The target is a short chain dehydrogenase from Sphingomonadaceae, possibly a single domain of it.

Target sequence: MTTKYLIAFTNPVSVEQEQAYNDWYNGTHLPEVTALPGFRSAKRFKASASQLAGDPQFQYVALYELDDVETAVAALGKSAPDLTQTDTTAPEMQLIVVEEVFEHVPA

Starting nanobody, numbered sequentially along the chain: QVQLQESGGGLVQAGGSLRLSCAASGSLSRFNLLGWYRQAPGKQRELVAVIVGGVTYYADSVKGRFTISRDNAKNTVYLQMDSLRPEDTAVYYCNADNIFNGKYNYWGQGTQVTVSS

Predicted structure:
Amino acid sequence: MTTKYLIAFTNPVSVEQEQAYNDWYNGTHLPEVTALPGFRSAKRFKASASQLAGDPQFQYVALYELDDVETAVAALGKSAPDLTQTDTTAPEMQLIVVEEVFEHVPA
Amino acid sequence: QVQLQESGGGLVQAGGSLRLSCAASGSLSRFNLLGWYRQAPGKQRELVAVIVGGVTYYADSVKGRFTISRDNAKNTVYLQMDSLRPEDTAVYYCNADNIFNGKYNYWGQGTQVTVSS
Repeated sequence: MTTKYLIAFTNPVSVEQEQAYNDWYNGTHLPEVTALPGFRSAKRFKASASQLAGDPQFQYVALYELDDVETAVAALGKSAPDLTQTDTTAPEMQLIVVEEVFEHVPA
Repeated sequence: QVQLQESGGGLVQAGGSLRLSCAASGSLSRFNLLGWYRQAPGKQRELVAVIVGGVTYYADSVKGRFTISRDNAKNTVYLQMDSLRPEDTAVYYCNADNIFNGKYNYWGQGTQVTVSS
């Protein structure tokens, strides 16, 4: 079975709130979500200061490795009312579930 | 600010059907979780059906009988309930949640569904 991932693209609501947003995301949100059934692990990325084209729409990406997509979605639905909330994340976001379709390793 | 209003509940005989609607006063595009939950008297609220990022999930007790859907043009979430059973009797709640921002987590006031034997 190919590993699937949930990718979340988000921004802080403002520059002034960016540290609070990261503190919540790193210290509270990732631990809470990755403790749910169907989630294996997560890491977060910030857009590099060096971009190949224009400014990105989202400064931050969370990558969740999933054990099982249906299990993870069910757990989110059951637990969402109880997850710790913040008002530091901009409401614009994108979520996508992906799976590997090809890997190239140089010889 | 978004308000959610459920409708379509009522009294129905076992084996019947109902279609619940959850009309939002604004766009649903900023919500990554749309769901239906229910609570029977003396019981904890339970998940019925949810859409998270375009992936649907149904509780085992309703799988094959209930269908969740959305119409973004109408800002509405639906729950089609077929082959209703007395055990489906509950207040049904609609939820729209951003999950990243607490200002964007809305609940409807609920609609009663009563299934008589």

Every structure and every effect on binding described here is a computed prediction, not a measurement.

The first design, D97T in the binder's CDR3, is predicted to bind better. Both Asp97 and Thr97 only graze target Ala80, but binder Ile99 now packs on Ala80 and binder Asn105 hydrogen-bonds to the target's Pro81 backbone. Removing a charge here may help the loop settle against this helix. The design becomes the incumbent.

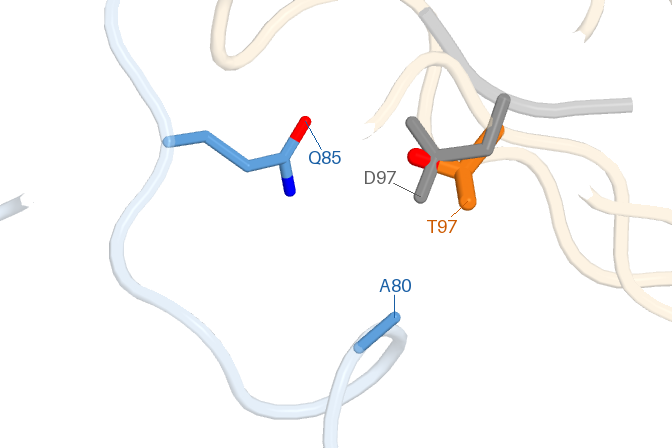
D97T near target Ala80 and Gln85, with the old side chain gray, the new one orange and target residues blue. The close-ups each come from a single predicted structure, whose polar contacts are dashed; the text follows the consensus of the predictions, so the two can differ.

V52P, in CDR2, leaves predicted binding about the same. Proline packs on target Val73 as valine did, so either small nonpolar residue seems to serve. Val52 stays.

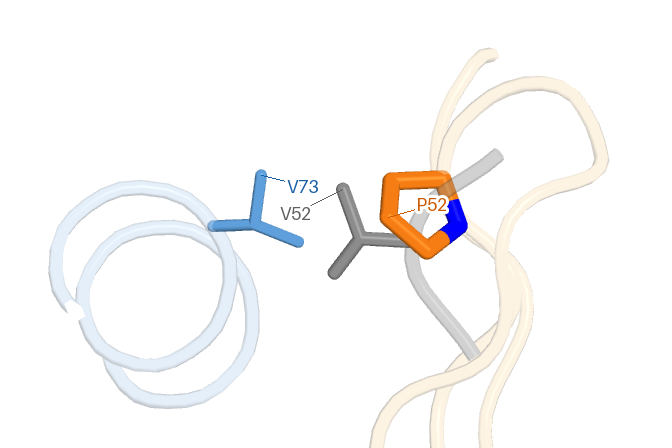
V52P beside target Val73.

F100W and K103R, both in CDR3, together give stronger predicted binding. In the incumbent, Phe100 occupies a hydrophobic pocket that includes target Leu6, Val33, Phe39, Tyr64, Leu76 and Leu95. Tryptophan keeps these contacts and adds Met93, giving up Ala8 and a backbone hydrogen bond to Tyr25. Arg103 keeps lysine's hydrogen bond to the target's Thr89 backbone, adds one to the Asp87 backbone, and packs on Asp87 and Pro91. Either mutation could account for the gain, and both are carried forward.

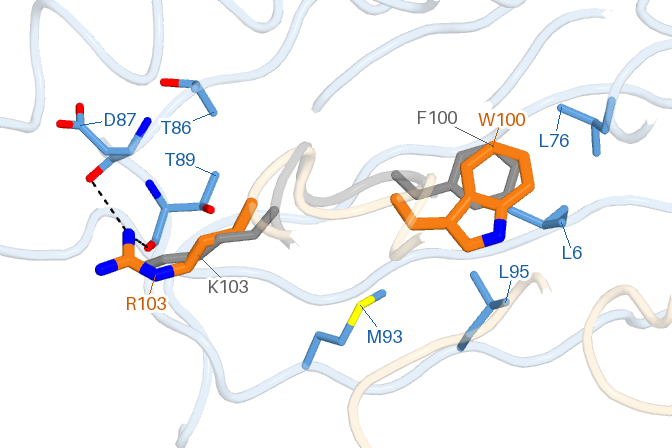
F100W and K103R with target Leu6, Leu76, Thr86, Asp87, Thr89, Met93 and Leu95.

G102S, in CDR3, is predicted to bind much worse. Gly102 makes a backbone-to-backbone hydrogen bond with target Thr86. Serine loses it and packs on Gln85, while binder Trp100 loses Phe39 and Leu76. Even a small side chain appears to disturb the loop.

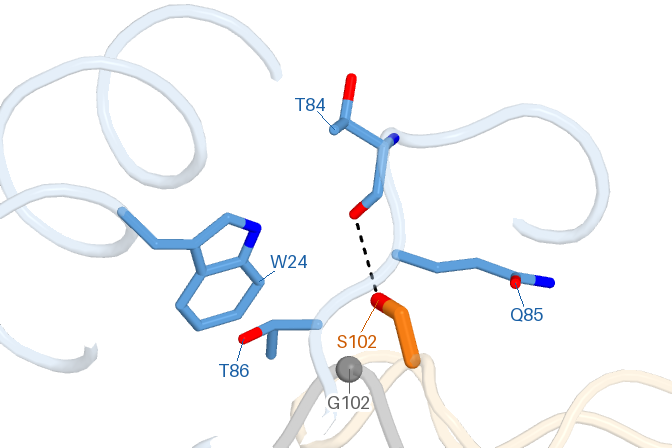
G102S with target Trp24, Thr84, Gln85 and Thr86.

Pairing N32S in CDR1 with G102I is far inferior by the score. Ser32 packs on target Met93, which asparagine only brushed. Ile102 keeps the Thr86 bond and packs along target Gln85 to Asp87. Deeper in, however, binder Ile99 loses Leu76 and Trp100 loses Leu6, which may outweigh the added contacts.

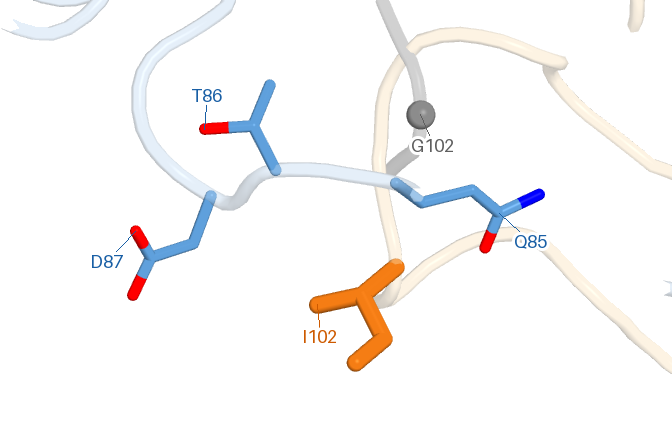
G102I with target Gln85, Thr86 and Asp87, the old binder overlaid on the new pose.

With R103Y, predicted binding is much weaker. Tyrosine barely reaches target Thr86 and Asp87 and makes neither of arginine's hydrogen bonds, and binder Trp100 loses Val33, Phe39 and Leu76. A flexible side chain with several hydrogen-bond donors probably suits this target loop better than a rigid ring.

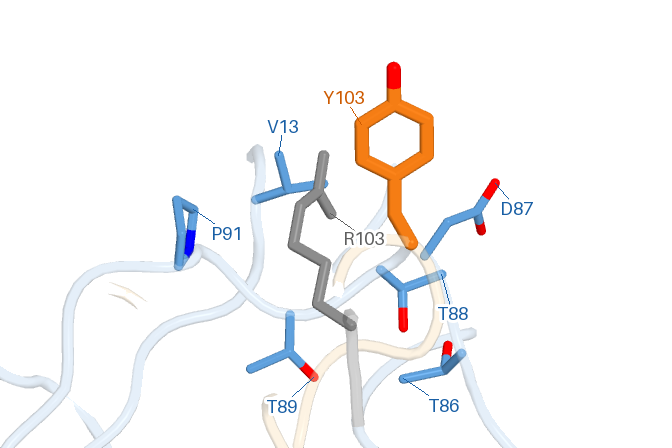
R103Y with target Val13, Thr86 to Thr89, and Pro91.

N32Y on its own is predicted to bind far worse. Where asparagine hardly touched the target, tyrosine hydrogen-bonds to the Met93 backbone and packs on Met93 and Leu95. Yet binder Ile99 loses Leu76, and Trp100 leaves Leu6 and Val33 for Trp24 and Tyr25. The CDR1 ring may be crowding CDR3 out of position.

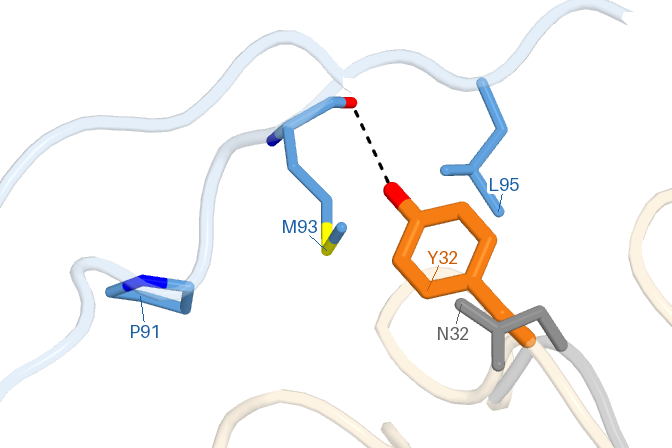
N32Y with target Pro91, Met93 and Leu95.

A design carrying V50I in CDR2 and R103N is far inferior by the score. Ile50 adds target Val73 to valine's contact with Gly77. Asn103 seems too short to replace arginine's hydrogen bonds and only skims target Thr86 and Asp87. Binder Trp100 loses Leu6, Val33 and Phe39, and the two mutations' shares cannot be separated.

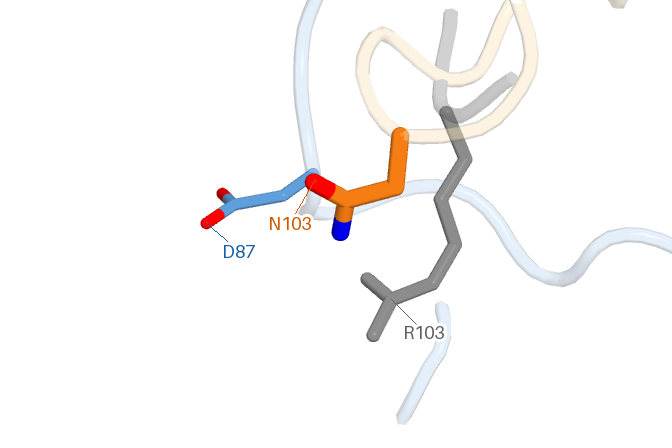
R103N near target Asp87, the old binder overlaid on the new pose.

Y57K in CDR2, combined with R103W, makes predicted binding much weaker. Lys57 trades tyrosine's packing on target Ala74 for contact with Val73 and a salt bridge to Glu70. Trp103 abandons arginine's site and packs on target His29, Val33, Leu76, Ala80 and Leu83, hydrogen-bonding to the Ala80 backbone. It may be competing with binder Trp100, which loses Val33.

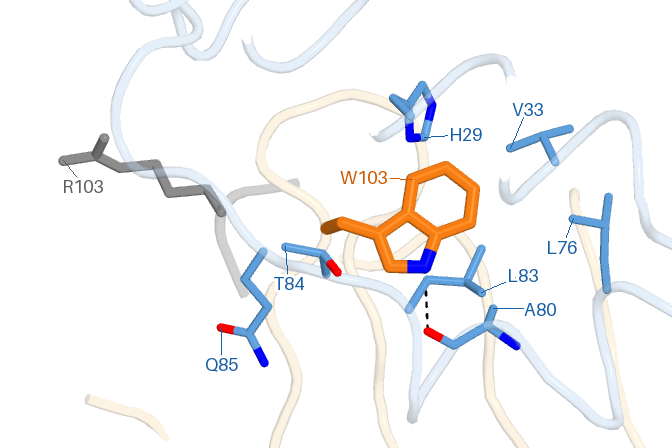
R103W with target His29, Val33, Leu76, Ala80 and Leu83 to Gln85, the old binder overlaid on the new pose.

G102I alone is predicted to bind much worse, so it does not need N32S to do harm. Isoleucine retains glycine's bond to target Thr86 and packs on Gln85, but binder Ile99 again loses Leu76 and Trp100 loses Leu6. Keeping that hydrogen bond is evidently not enough.

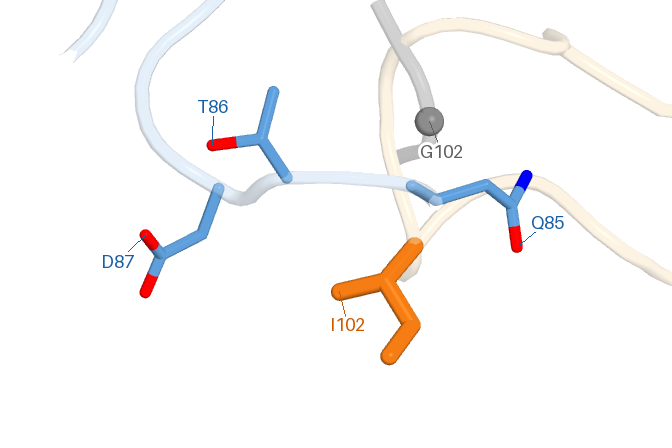
G102I as a single mutation with target Gln85, Thr86 and Asp87, the old binder overlaid on the new pose.

L33P in CDR1 together with R103K is far inferior by the score. Pro33 packs on target Ala80, which leucine only grazed. Lys103 keeps the positive charge but loses arginine's hydrogen bonds, and binder Trp100 loses Phe39 and Leu76. Charge alone may not suffice at 103, although proline could also be distorting CDR1.

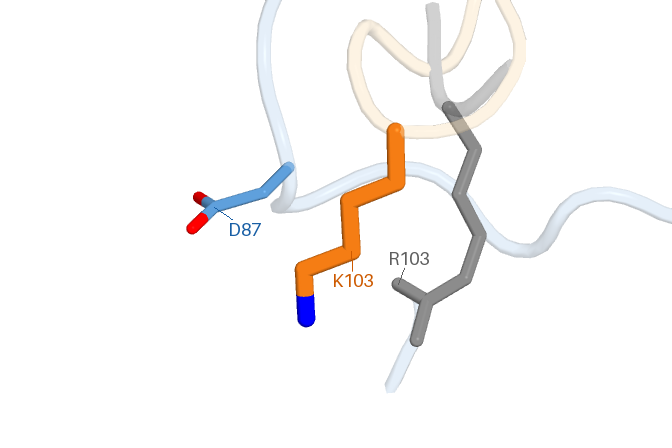
R103K near target Asp87, the old binder overlaid on the new pose.

Predicted binding is far weaker with N105D, in CDR3. Asn105 hydrogen-bonds to the target's Pro81 backbone and packs on Pro81 and Gln85, whereas aspartate makes no lasting contact. A carboxylate cannot donate to a backbone carbonyl, which probably explains the loss. Binder Tyr37 and Asn95 also come away from Pro81.

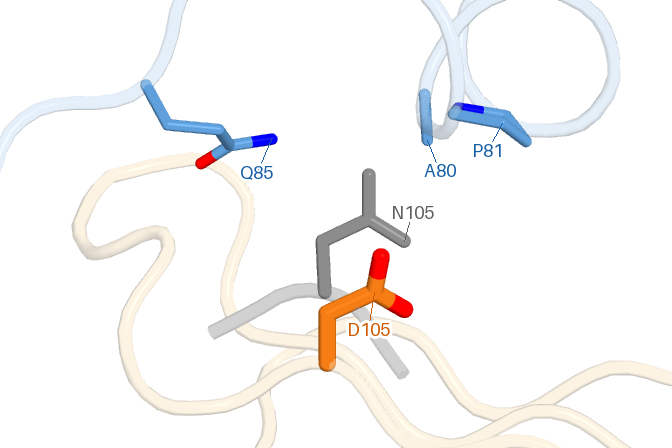
N105D with target Ala80, Pro81 and Gln85.

V50L is predicted to bind much worse. Leucine keeps valine's contact with target Gly77 and reaches Val73, but binder Val55 loses Val73, Tyr37 loses Pro81 and Trp100 loses Leu6. As with isoleucine, extra bulk against this helix may shift the whole binder.

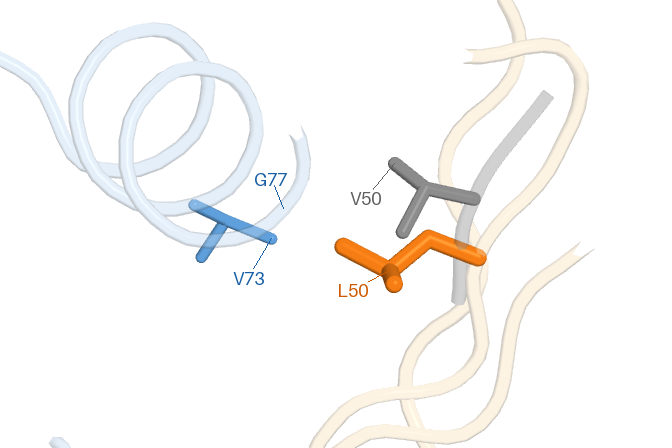
V50L with target Val73 and Gly77.

T97R with W100Y is inferior by the score. Arg97 packs on target Ala80 and Pro81, which threonine only brushed, and hydrogen-bonds to the Ala80 backbone, while binder Ile99 loses Leu76 and Ala80. Tyr100 keeps target Met93 and Leu95 but exchanges the rest of tryptophan's pocket for Thr10, Tyr25, His29 and Thr89. The loss of hydrophobic packing is a plausible cost, though neither mutation is isolated.

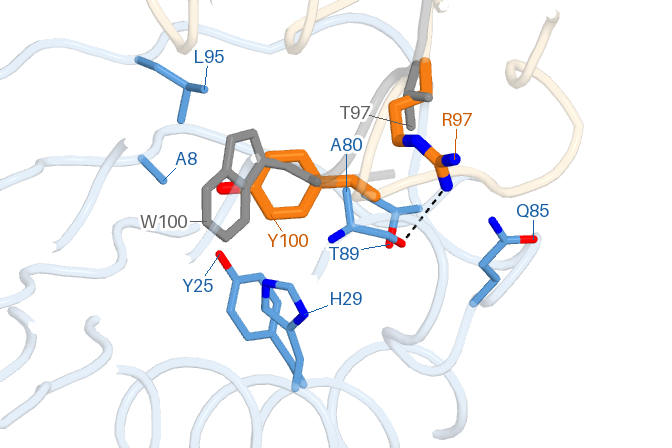
W100Y and T97R with target Ala8, Tyr25, His29, Ala80, Gln85, Thr89 and Leu95, the old binder overlaid on the new pose.

N95T, at the base of CDR3, gives much weaker predicted binding. Asn95 packs on target Pro81, but threonine holds no steady contact, and binder Asn105 loses both its packing and its hydrogen bond there. The two asparagines seem to grip Pro81 together.

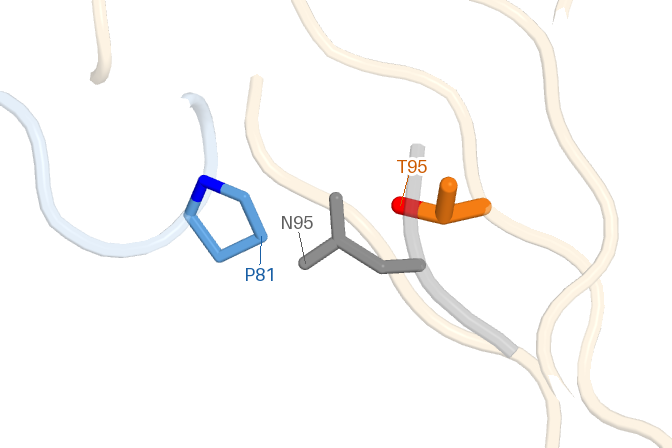
N95T near target Pro81.

G102D is far inferior by the score. Aspartate preserves glycine's bond to target Thr86 and packs on Gln85 to Asp87, yet binder Ile99 loses Leu76 and Trp100 loses Leu6 and Val33. Polar, nonpolar and charged replacements all loosen Trp100, suggesting that the loop needs glycine's small size or backbone freedom.

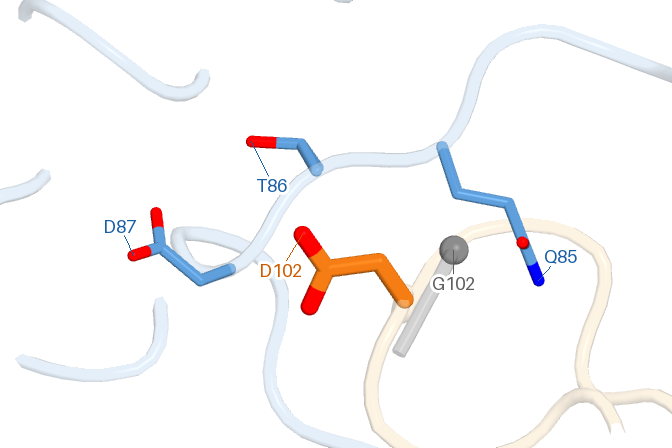
G102D with target Gln85, Thr86 and Asp87, the old binder overlaid on the new pose.

N101L, in CDR3, is predicted to bind much better. Asn101 packs on target Thr89 and Met93 and hydrogen-bonds to the Pro91 backbone. Leucine gives up that bond but adds packing on Thr10 and Pro91, and keeps the backbone hydrogen bond to Thr89. This largely nonpolar patch likely rewards burying a hydrophobic side chain over an amide. The design becomes the incumbent.

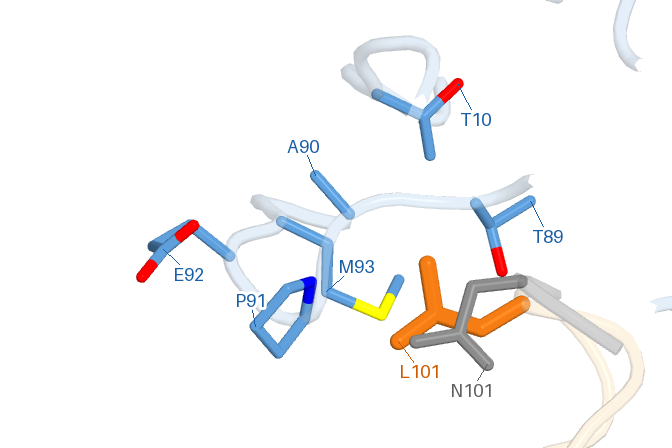
N101L with target Thr10 and Thr89 to Met93.

Combining L101E with G102W makes predicted binding far weaker. The model cannot place this design with confidence, so its contacts offer no explanation. A charge on leucine's nonpolar patch and a large ring in place of glycine are both plausible causes.

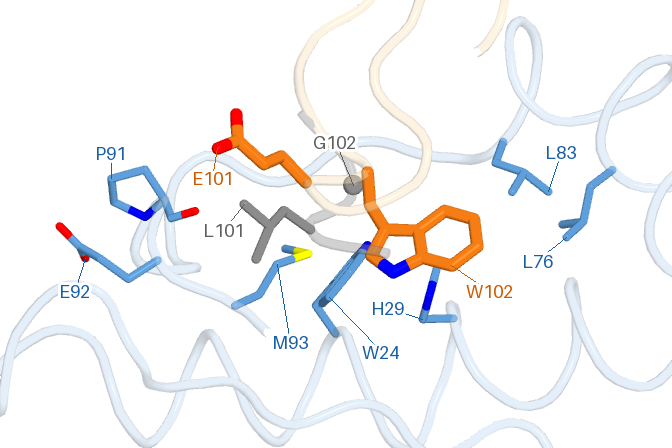
L101E and G102W in an uncertain pose, with target Trp24, His29, Leu76, Leu83 and Pro91 to Met93.

L101F with Y104N, also in CDR3, is predicted to bind much worse. Phe101 packs on target Thr89, Ala90 and Pro91 but loses leucine's contacts with Thr10 and Met93 and the backbone bond to Thr89. Position 104 scarcely meets the target as either residue. The ring may fit poorly at 101, though Tyr104 could matter for the loop's shape.

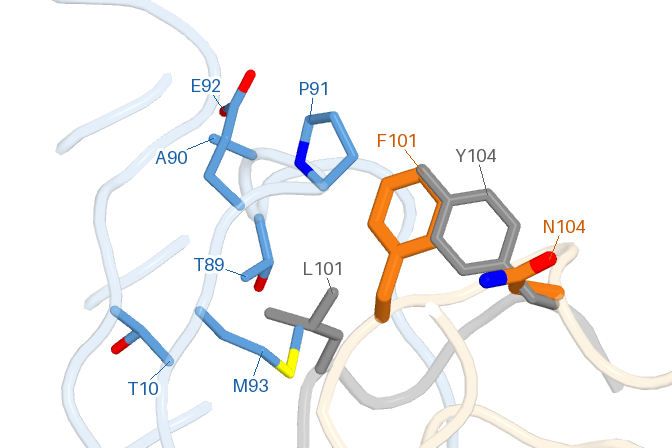
L101F and Y104N with target Thr10 and Thr89 to Met93.

The best design overall carries D97T, F100W, N101L and K103R. It is predicted to bind much better than the starting nanobody, with a confidently modelled interface.

Final sequence: QVQLQESGGGLVQAGGSLRLSCAASGSLSRFNLLGWYRQAPGKQRELVAVIVGGVTYYADSVKGRFTISRDNAKNTVYLQMDSLRPEDTAVYYCNATNIWLGRYNYWGQGTQVTVSS

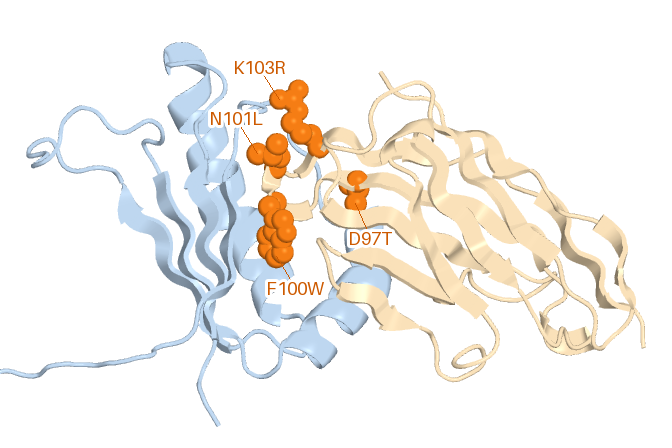
The final complex, with the target pale blue, the binder pale orange and the side chains that differ from the start as orange spheres.

For this target, the predictions favor a binder whose CDR3 carries the interface. They favor tryptophan at 100 in the pocket of target Leu6, Phe39, Tyr64, Leu76, Met93 and Leu95, flanked by Ile99 on Leu76 and Ala80 and by Leu101 on Thr10, Thr89, Pro91 and Met93. Along the target's loop from Gln85 to Thr89, they favor glycine at 102 and arginine at 103, both hydrogen-bonding to the backbone. Around target Pro81, they favor asparagines at 95 and 105 and threonine over aspartate at 97.

The helix from target Val73 to Asp82 supports the rest of the binder. Small nonpolar residues at 50 and 52 suit it, alongside framework packing from Tyr37, Leu47 and Trp107 and a salt bridge from binder Arg45 to Asp82.

The predictions argue against a side chain at 102, replacing Arg103, an acid at 105, and added bulk at 32 or 50. New contacts elsewhere are a poor guide when they come with Trp100 slipping in its pocket.